Client: What is the target?

Consultant: It is a GNAT family acetyltransferase from Bacteroidota, possibly one domain of the protein. The site spans several strands and neighboring loops, mixing hydrophobic and charged side chains.

Client: Here is the target sequence: MDIEQINEEKKGLFKAVEDGKVAGEMTYVWAGPDKLIIDHTEVSPDFSGKGVGKKLVLEAVQYARAKRVKILPLCPFAKSVFDKNPDLQDVLF

And here is the starting nanobody: QVKLQESGGGLVQPGGSLRLSCASSVPLSKFNLVGWYRQAPGKQRELVAGIMSGGRGLYADSVKGRFTISRDDAKNTVFLQMNSLTTEDTAVYYCNAISKKDKRAVFYWGQGTQVTVSS

Here is the predicted structure of the unmutated complex.
């Protein structure tokens, strides 16, 4: 499973792809240069139960650490991942 | 149509205080996050402070301990109390609100109010 990122000036997304098929997508918007708001996470029903949503959040966390950015999870799924994983609190806004 | 109206900006000496207000044309319960951005000359617009629908305040590190955000739902108004101001706080301050519409974040902006900290 490969996760790609498309980052634009005001928004972006992470997309999980497996066997040429989109397994899931997580969208975000920028709130200034150093704050990233995750607003939506969606996983294809064909890939349910495979941890795709968590992998998307972890990829965003890795990105945020590398860029010294903080994450505000407005998306309920993304918020639940941060709530259940205290080791991610270093990038939580 | 959502409208955000800032007030309370002005000229103040270093060490002084100002209180910014942002009045919303709709109930604040329509928003997930309401807050303040600022833009100093030659700099990018940055998030200064925000308040969540549940009342949790969020602050940029540069203002933590000096600024306090609050809300009055009966008046549809959000406030930013700014204490211990320095020249580095000089900027145009914009009220901002975020709601989720069709699963996406939608931003609403005020016109901005100038804050100038100068001796």
């Amino acid at each position: 499973m490969d996760i790609e990122q498309i980052n634009e000036e005001k928004k972006g997304l992470f997309k999980a792809v497996e066997d040429g098929k989109v397994a899931g997508e997580m969208t975000y918007v920028w709130a200034g240069p150093d704050k990233l708001i995750i607003d939506h996470t969606e996983v294809s029903p064909d890939f349910s139960g495979k941890g795709v949503g968590k992998k998307l959040v972890l990829e965003a966390v890795q990105y945020a650490r590398a860029k010294r950015v903080k994450i505000l999870p407005l998306c309920p799924f993304a918020k639940s991942v941060f709530d259940k994983n205290p080791d991610l609190q270093d990038v939580l806004f | 149509q959502v409208k955000l109206q800032e007030s309370g900006g002005g000229l103040v000496q270093p060490g002084g205080s100002l209180r910014l207000s942002c009045a919303s044309s709709v109930p604040l319960s329509k928003f997930n996050l309401v807050g303040w951005y600022r833009q100093a000359p030659g700099k990018q617009r940055e998030l200064v402070a925000g308040i969540m629908s549940g009342g949790r305040g969020l602050y940029a590190d540069s203002v933590k301990g000096r600024f306090t955000i609050s809300r009055d739902d009966a008046k549809n108004t959000v406030f930013l109390q700014m204490n211990s101001l320095t020249t580095e706080d000089t900027a145009v301050y914009y009220c901002n609100a975020i709601s989720k519409k069709d699963k996406r974040a939608v931003f609403y902006w005020g016109q901005g109010t100038q804050v100038t900290v100068s001796s």

Consultant: Numbering runs sequentially along each chain, without an antibody scheme. All structures and binding outcomes here are computed predictions, not measurements. Each mutant is compared with the baseline, the best design so far.

Client: In the binder's CDR3, Phe107 rests against target Val29. What does F107L do?

Consultant: It gives a poorer predicted binder. Leucine contacts target Ala31 instead, and binder Arg56 and Leu58 lose contacts with target Phe93 and Leu72, respectively. The ring probably reaches Val29 more easily.

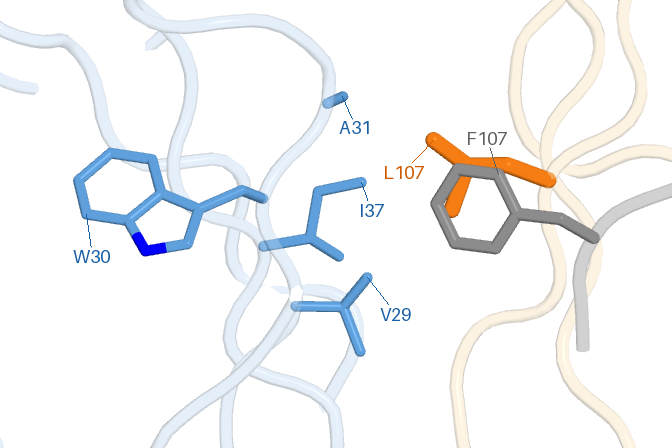
F107L near target Val29, Trp30, Ala31 and Ile37, with the old side chain gray, the new one orange and target residues blue. In every panel, a dashed line is a polar contact in that particular model; some don't hold up in repeat predictions, and the text doesn't count them.

Client: Lys103, also in CDR3, lies against target His40. What about K103I?

Consultant: The predicted effect is negative. Isoleucine keeps that contact, but despite gains elsewhere, binder Ala105 loses its backbone hydrogen bond to target Asp39. A branched hydrophobe may suit this polar patch less well.

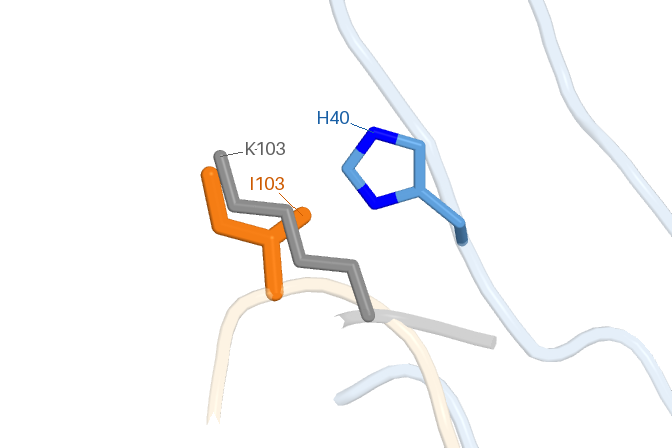
K103I beside target His40.

Client: And K103D, at that same His40 contact?

Consultant: It is predicted to weaken binding. Aspartate still touches His40, so contacts alone don't explain it. With target Asp39 and Glu42 nearby, both substitutions may suffer from losing the positive charge.

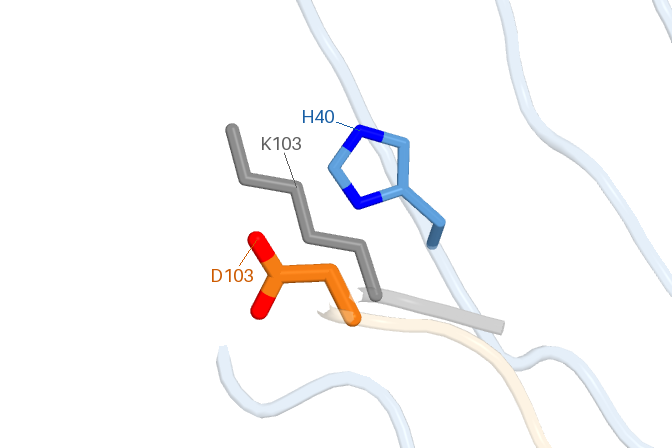
K103D beside target His40.

Client: Consider G54E/G57L/K100L. The CDR2 glycines make no steady contact, while CDR3 Lys100 touches target Leu74 and hydrogen-bonds to the Asp39 backbone.

Consultant: This is a better predicted binder and becomes the baseline. Leu100 keeps the Leu74 contact without the hydrogen bond, and Glu54 and Leu57 have no steady partner. Binder Leu47 gains a backbone hydrogen bond with target Ala31, and binder Ile98 meets Leu74. Leucine plausibly suits that hydrophobic neighbor, but no substitution can be credited separately.

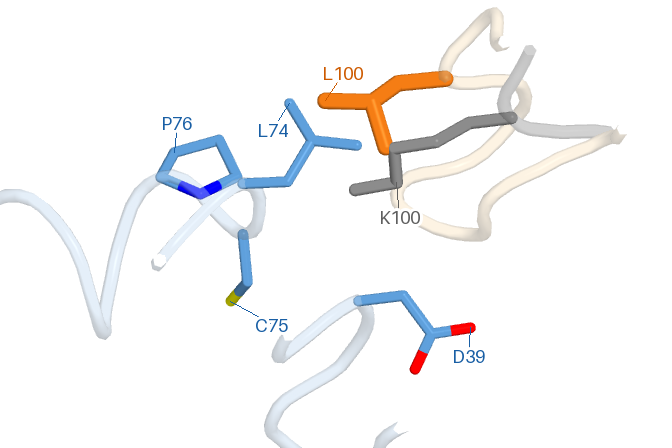
K100L near target Asp39, Leu74, Cys75 and Pro76.

Client: Back at Phe107, which leans on target Val29, how does F107I fare?

Consultant: The predicted effect is strongly negative. Isoleucine moves to target Ala31, the binder shifts, and framework Tyr37 and Leu47 lose interactions with that alanine. Again, a smaller aliphatic side chain seems unable to replace the ring.

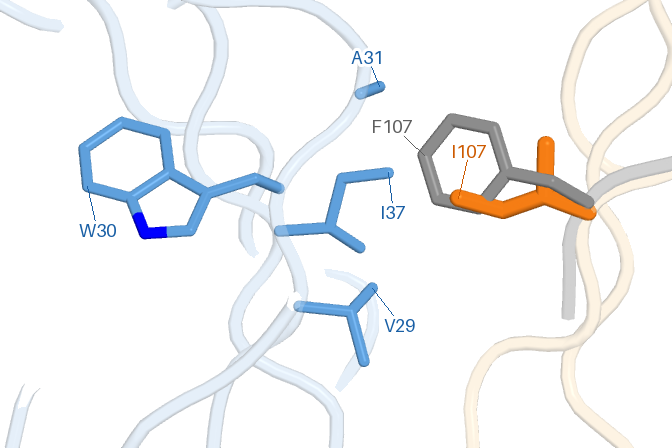
F107I near target Val29, Trp30, Ala31 and Ile37, with the old binder laid onto the new pose.

Client: CDR2 Leu58 sits against target Leu72 and Phe93. What happens with L58F?

Consultant: It is predicted to strengthen binding, so it is carried forward. Phenylalanine keeps both partners and probably fills the hydrophobic patch more fully. Binder Asn32 and Met52 also gain contact with target Leu74, and Glu54 reaches target Lys79.

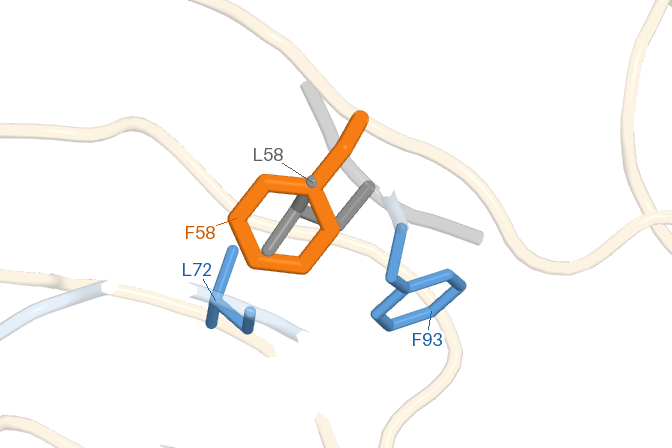
L58F beside target Leu72 and Phe93.

Client: Take R56Y/I98R/R104Q. Arg56 touches target Leu92 and hydrogen-bonds to the Phe93 backbone, Ile98 contacts target Leu74, and Arg104 lies near the similarly charged target Lys11.

Consultant: That makes a much poorer predicted binder, with no reliable placement on the target. Losing Arg56's hydrogen bond or putting a charge beside Leu74 could be responsible, but the effects can't be separated.

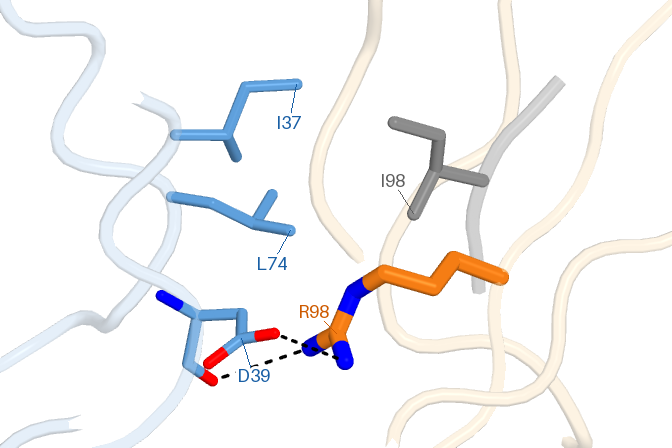
I98R near target Ile37, Asp39 and Leu74.

Client: How about E54R/Y59Q/F107L? Glu54 forms a salt bridge with target Lys79, Tyr59 grazes target Phe93, and Phe107 meets target Val29.

Consultant: The mutant is predicted to weaken binding greatly. Arg54 and Gln59 have no steady partners, Leu107 turns to target Ala31, and the binder shifts. F107L was already unfavorable alone, and reversing the charge near Lys79 may add to the cost.

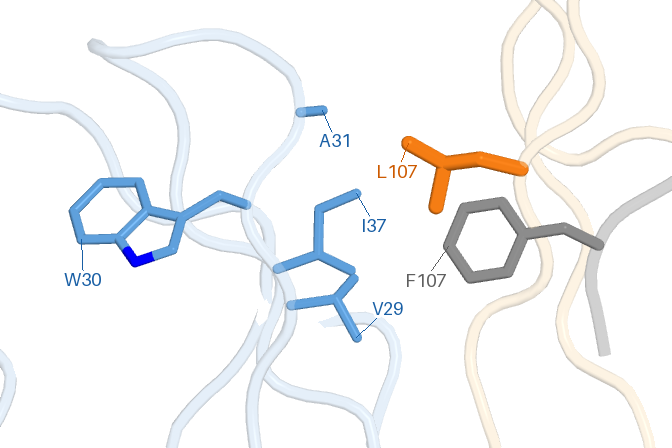
F107L in the triple mutant, near target Val29, Trp30, Ala31 and Ile37.

Client: What of N32S/F58I/Y59L? CDR1 Asn32 touches target Leu74, Phe58 covers target Leu72 and Phe93, and Tyr59 brushes Phe93.

Consultant: Together their predicted effect is negative. All three keep the same partners, so the contact pattern gives no explanation. Losing the ring at 58 is a plausible cause, though it isn't isolated here.

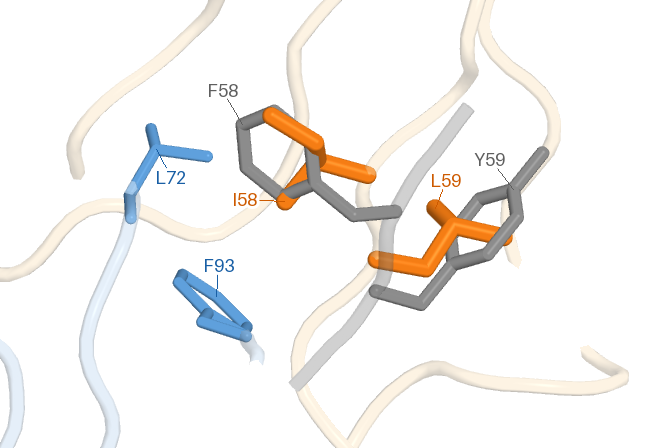
F58I/Y59L beside target Leu72 and Phe93.

Client: CDR2 Met52 contacts target Leu72 and Leu74. Does M52L matter?

Consultant: The predicted effect is about neutral, and the baseline keeps methionine. Leucine touches only Leu72, suggesting that the reach to Leu74 is dispensable here.

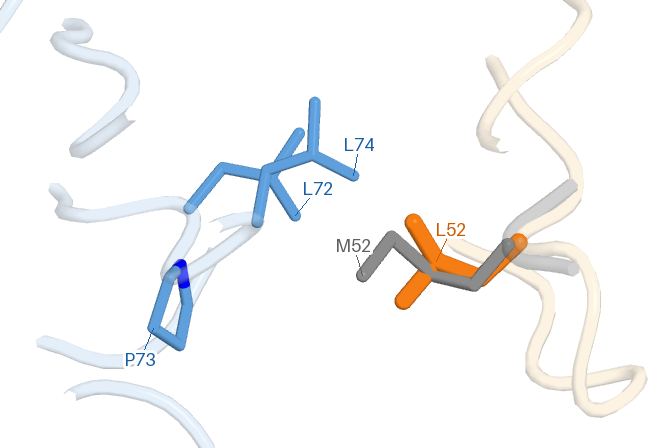
M52L near target Leu72, Pro73 and Leu74.

Client: And D102N, where the CDR3 aspartate has no steady target contact?

Consultant: Predicted binding is essentially unchanged, so the baseline stands. Asparagine has no partner either. Binder Lys103 loses a salt bridge with target Glu42, and Asn32 loses target Leu74, apparently at little cost.

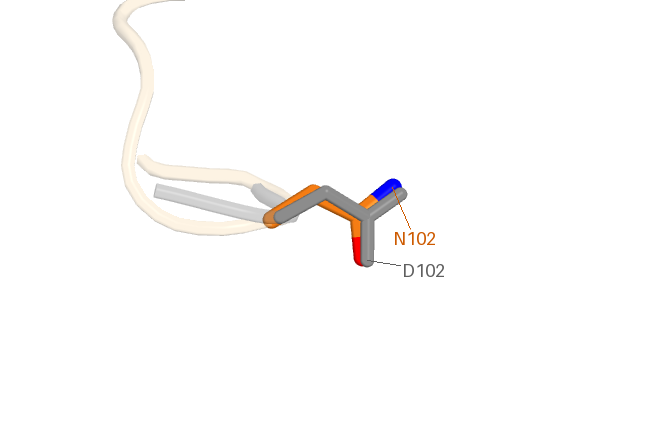
D102N, with no target residue close enough to be drawn.

Client: Leu33 in CDR1 rests on target Leu72. What does L33P do?

Consultant: It yields a far poorer predicted binder that can't be placed with confidence. Proline restricts the backbone and lacks an amide hydrogen, so it may distort the end of CDR1.

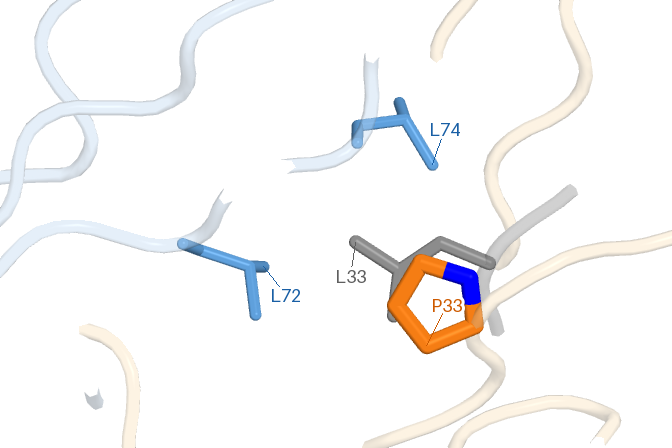
L33P near target Leu72 and Leu74.

Client: What if Phe58, against target Leu72 and Phe93, is changed by F58K?

Consultant: That is predicted to weaken binding. Lysine retains both contacts and hydrogen-bonds to the Phe93 backbone, but binder Arg56 loses its own bond there and Leu47 loses target Ala31. A flexible, charged chain probably covers this patch less well than a ring.

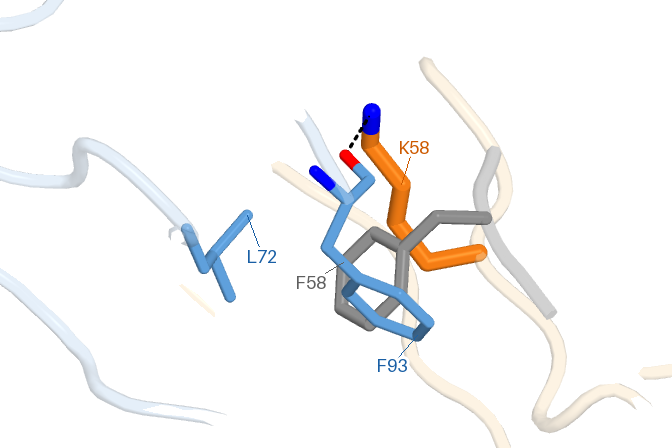
F58K beside target Leu72 and Phe93.

Client: CDR3 Ile98 lies against target Leu74. How does I98T turn out?

Consultant: The predicted effect is positive, making this the new baseline. Threonine only grazes Leu74, and binder Asn32 loses its contact there too. The contacts don't explain the gain, though a smaller side chain might ease crowding.

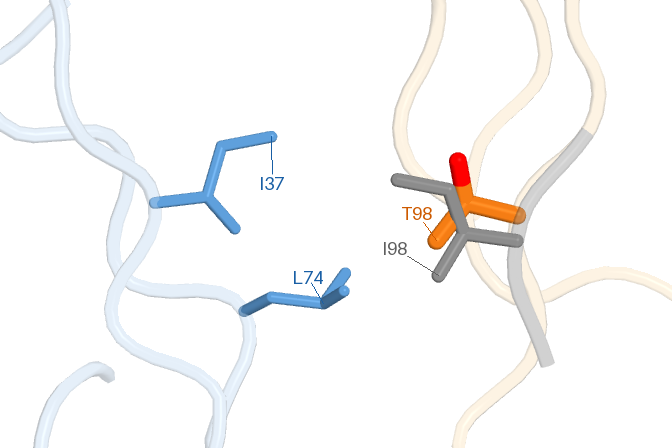
I98T near target Ile37 and Leu74.

Client: Consider L33I/R56K/F107Y. Leu33 now skims target Leu72 and Leu74, Arg56 holds target Leu92 and the Phe93 backbone, and Phe107 contacts target Val29 and Ile37.

Consultant: Here the predicted effect is strongly negative. Ile33 sits more firmly against both leucines, but Lys56 loses the hydrogen bond and only brushes its partners. Tyr107 keeps Val29 while trading Ile37 for a hydrogen bond to target Asp39. The changes at 56 or 107 could be costly, but neither is isolated.

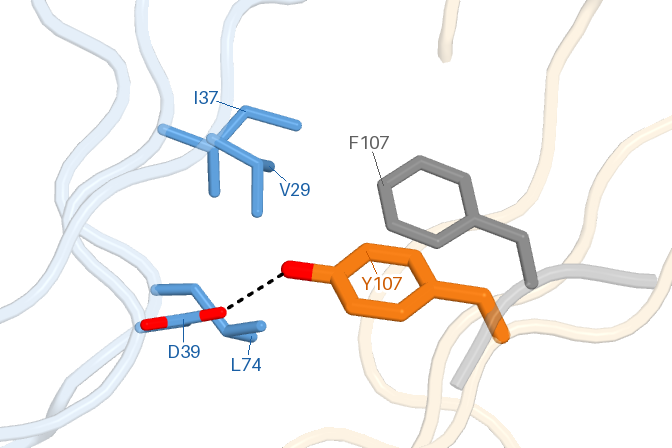
F107Y near target Val29, Ile37, Asp39 and Leu74.

Client: And F58W, replacing the phenylalanine on target Leu72 and Phe93?

Consultant: It is a much poorer predicted binder. Tryptophan keeps Phe93 but exchanges Leu72 for target Lys35. The binder shifts, and framework Tyr37 and Gln44 lose target Ala31 and Pro33, respectively. The double ring is probably too bulky.

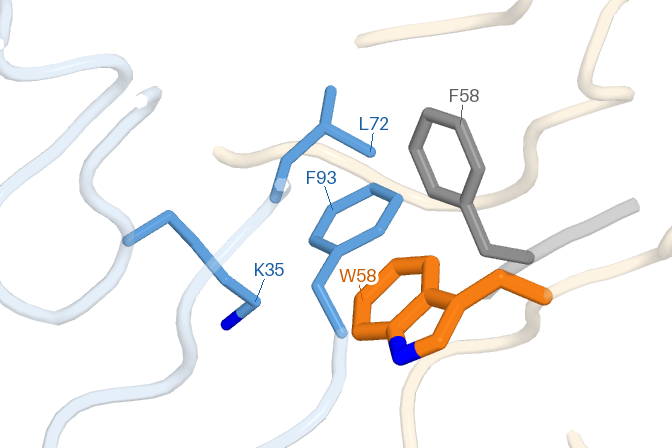
F58W near target Lys35, Leu72 and Phe93.

Client: Binder Asn32 now makes only light contact with target Leu74. What about N32D?

Consultant: It is predicted to weaken binding sharply, and no dependable binding arrangement emerges. So slight a contact doesn't explain that, though a negative charge beside Leu74 may be hard to accommodate.

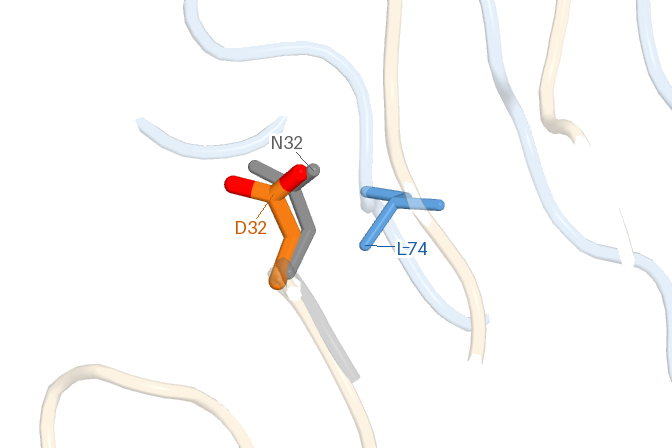
N32D near target Leu74, with the mutant laid onto the earlier design's pose.

Client: Which design is best overall?

Consultant: The one carrying G54E/G57L/L58F/I98T/K100L. It is a far better predicted binder than the start, with a confidently modeled interface. Its sequence is: QVKLQESGGGLVQPGGSLRLSCASSVPLSKFNLVGWYRQAPGKQRELVAGIMSEGRLFYADSVKGRFTISRDDAKNTVFLQMNSLTTEDTAVYYCNATSLKDKRAVFYWGQGTQVTVSS

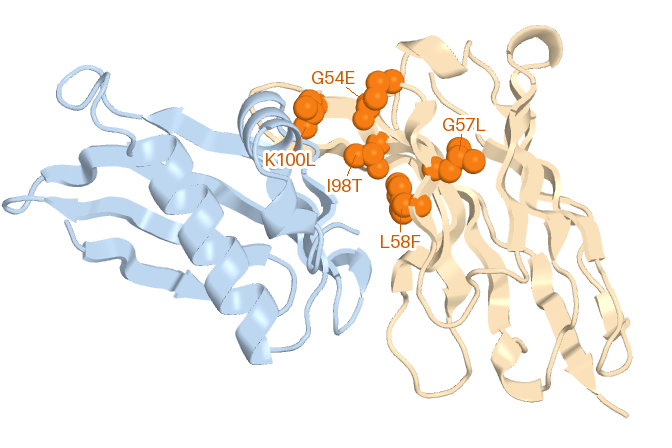
The final complex, with the target pale blue, the binder pale orange and side chains that differ from the start as orange spheres.

Client: So what does this target want from a binder?

Consultant: The predictions favor well-fitted hydrophobic contacts, especially phenylalanine at binder position 58, on target Leu72 and Phe93, and at 107, on target Val29 and Ile37. Near target Leu74, they favor the smaller threonine at 98 and accept methionine or leucine at 52. Binder Leu100 on Leu74 and Glu54 paired with target Lys79 belong to the best design, though neither was tested alone.

Around that core, the models support keeping Lys103 by target His40 and Glu42. They also retain hydrogen bonds from binder Arg56 to the target's Phe93 backbone, Leu47 to its Ala31, and Ala105 to its Asp39. They disfavor leucine or isoleucine at 107, lysine or tryptophan at 58, isoleucine or aspartate at 103, proline at 33 and aspartate at 32.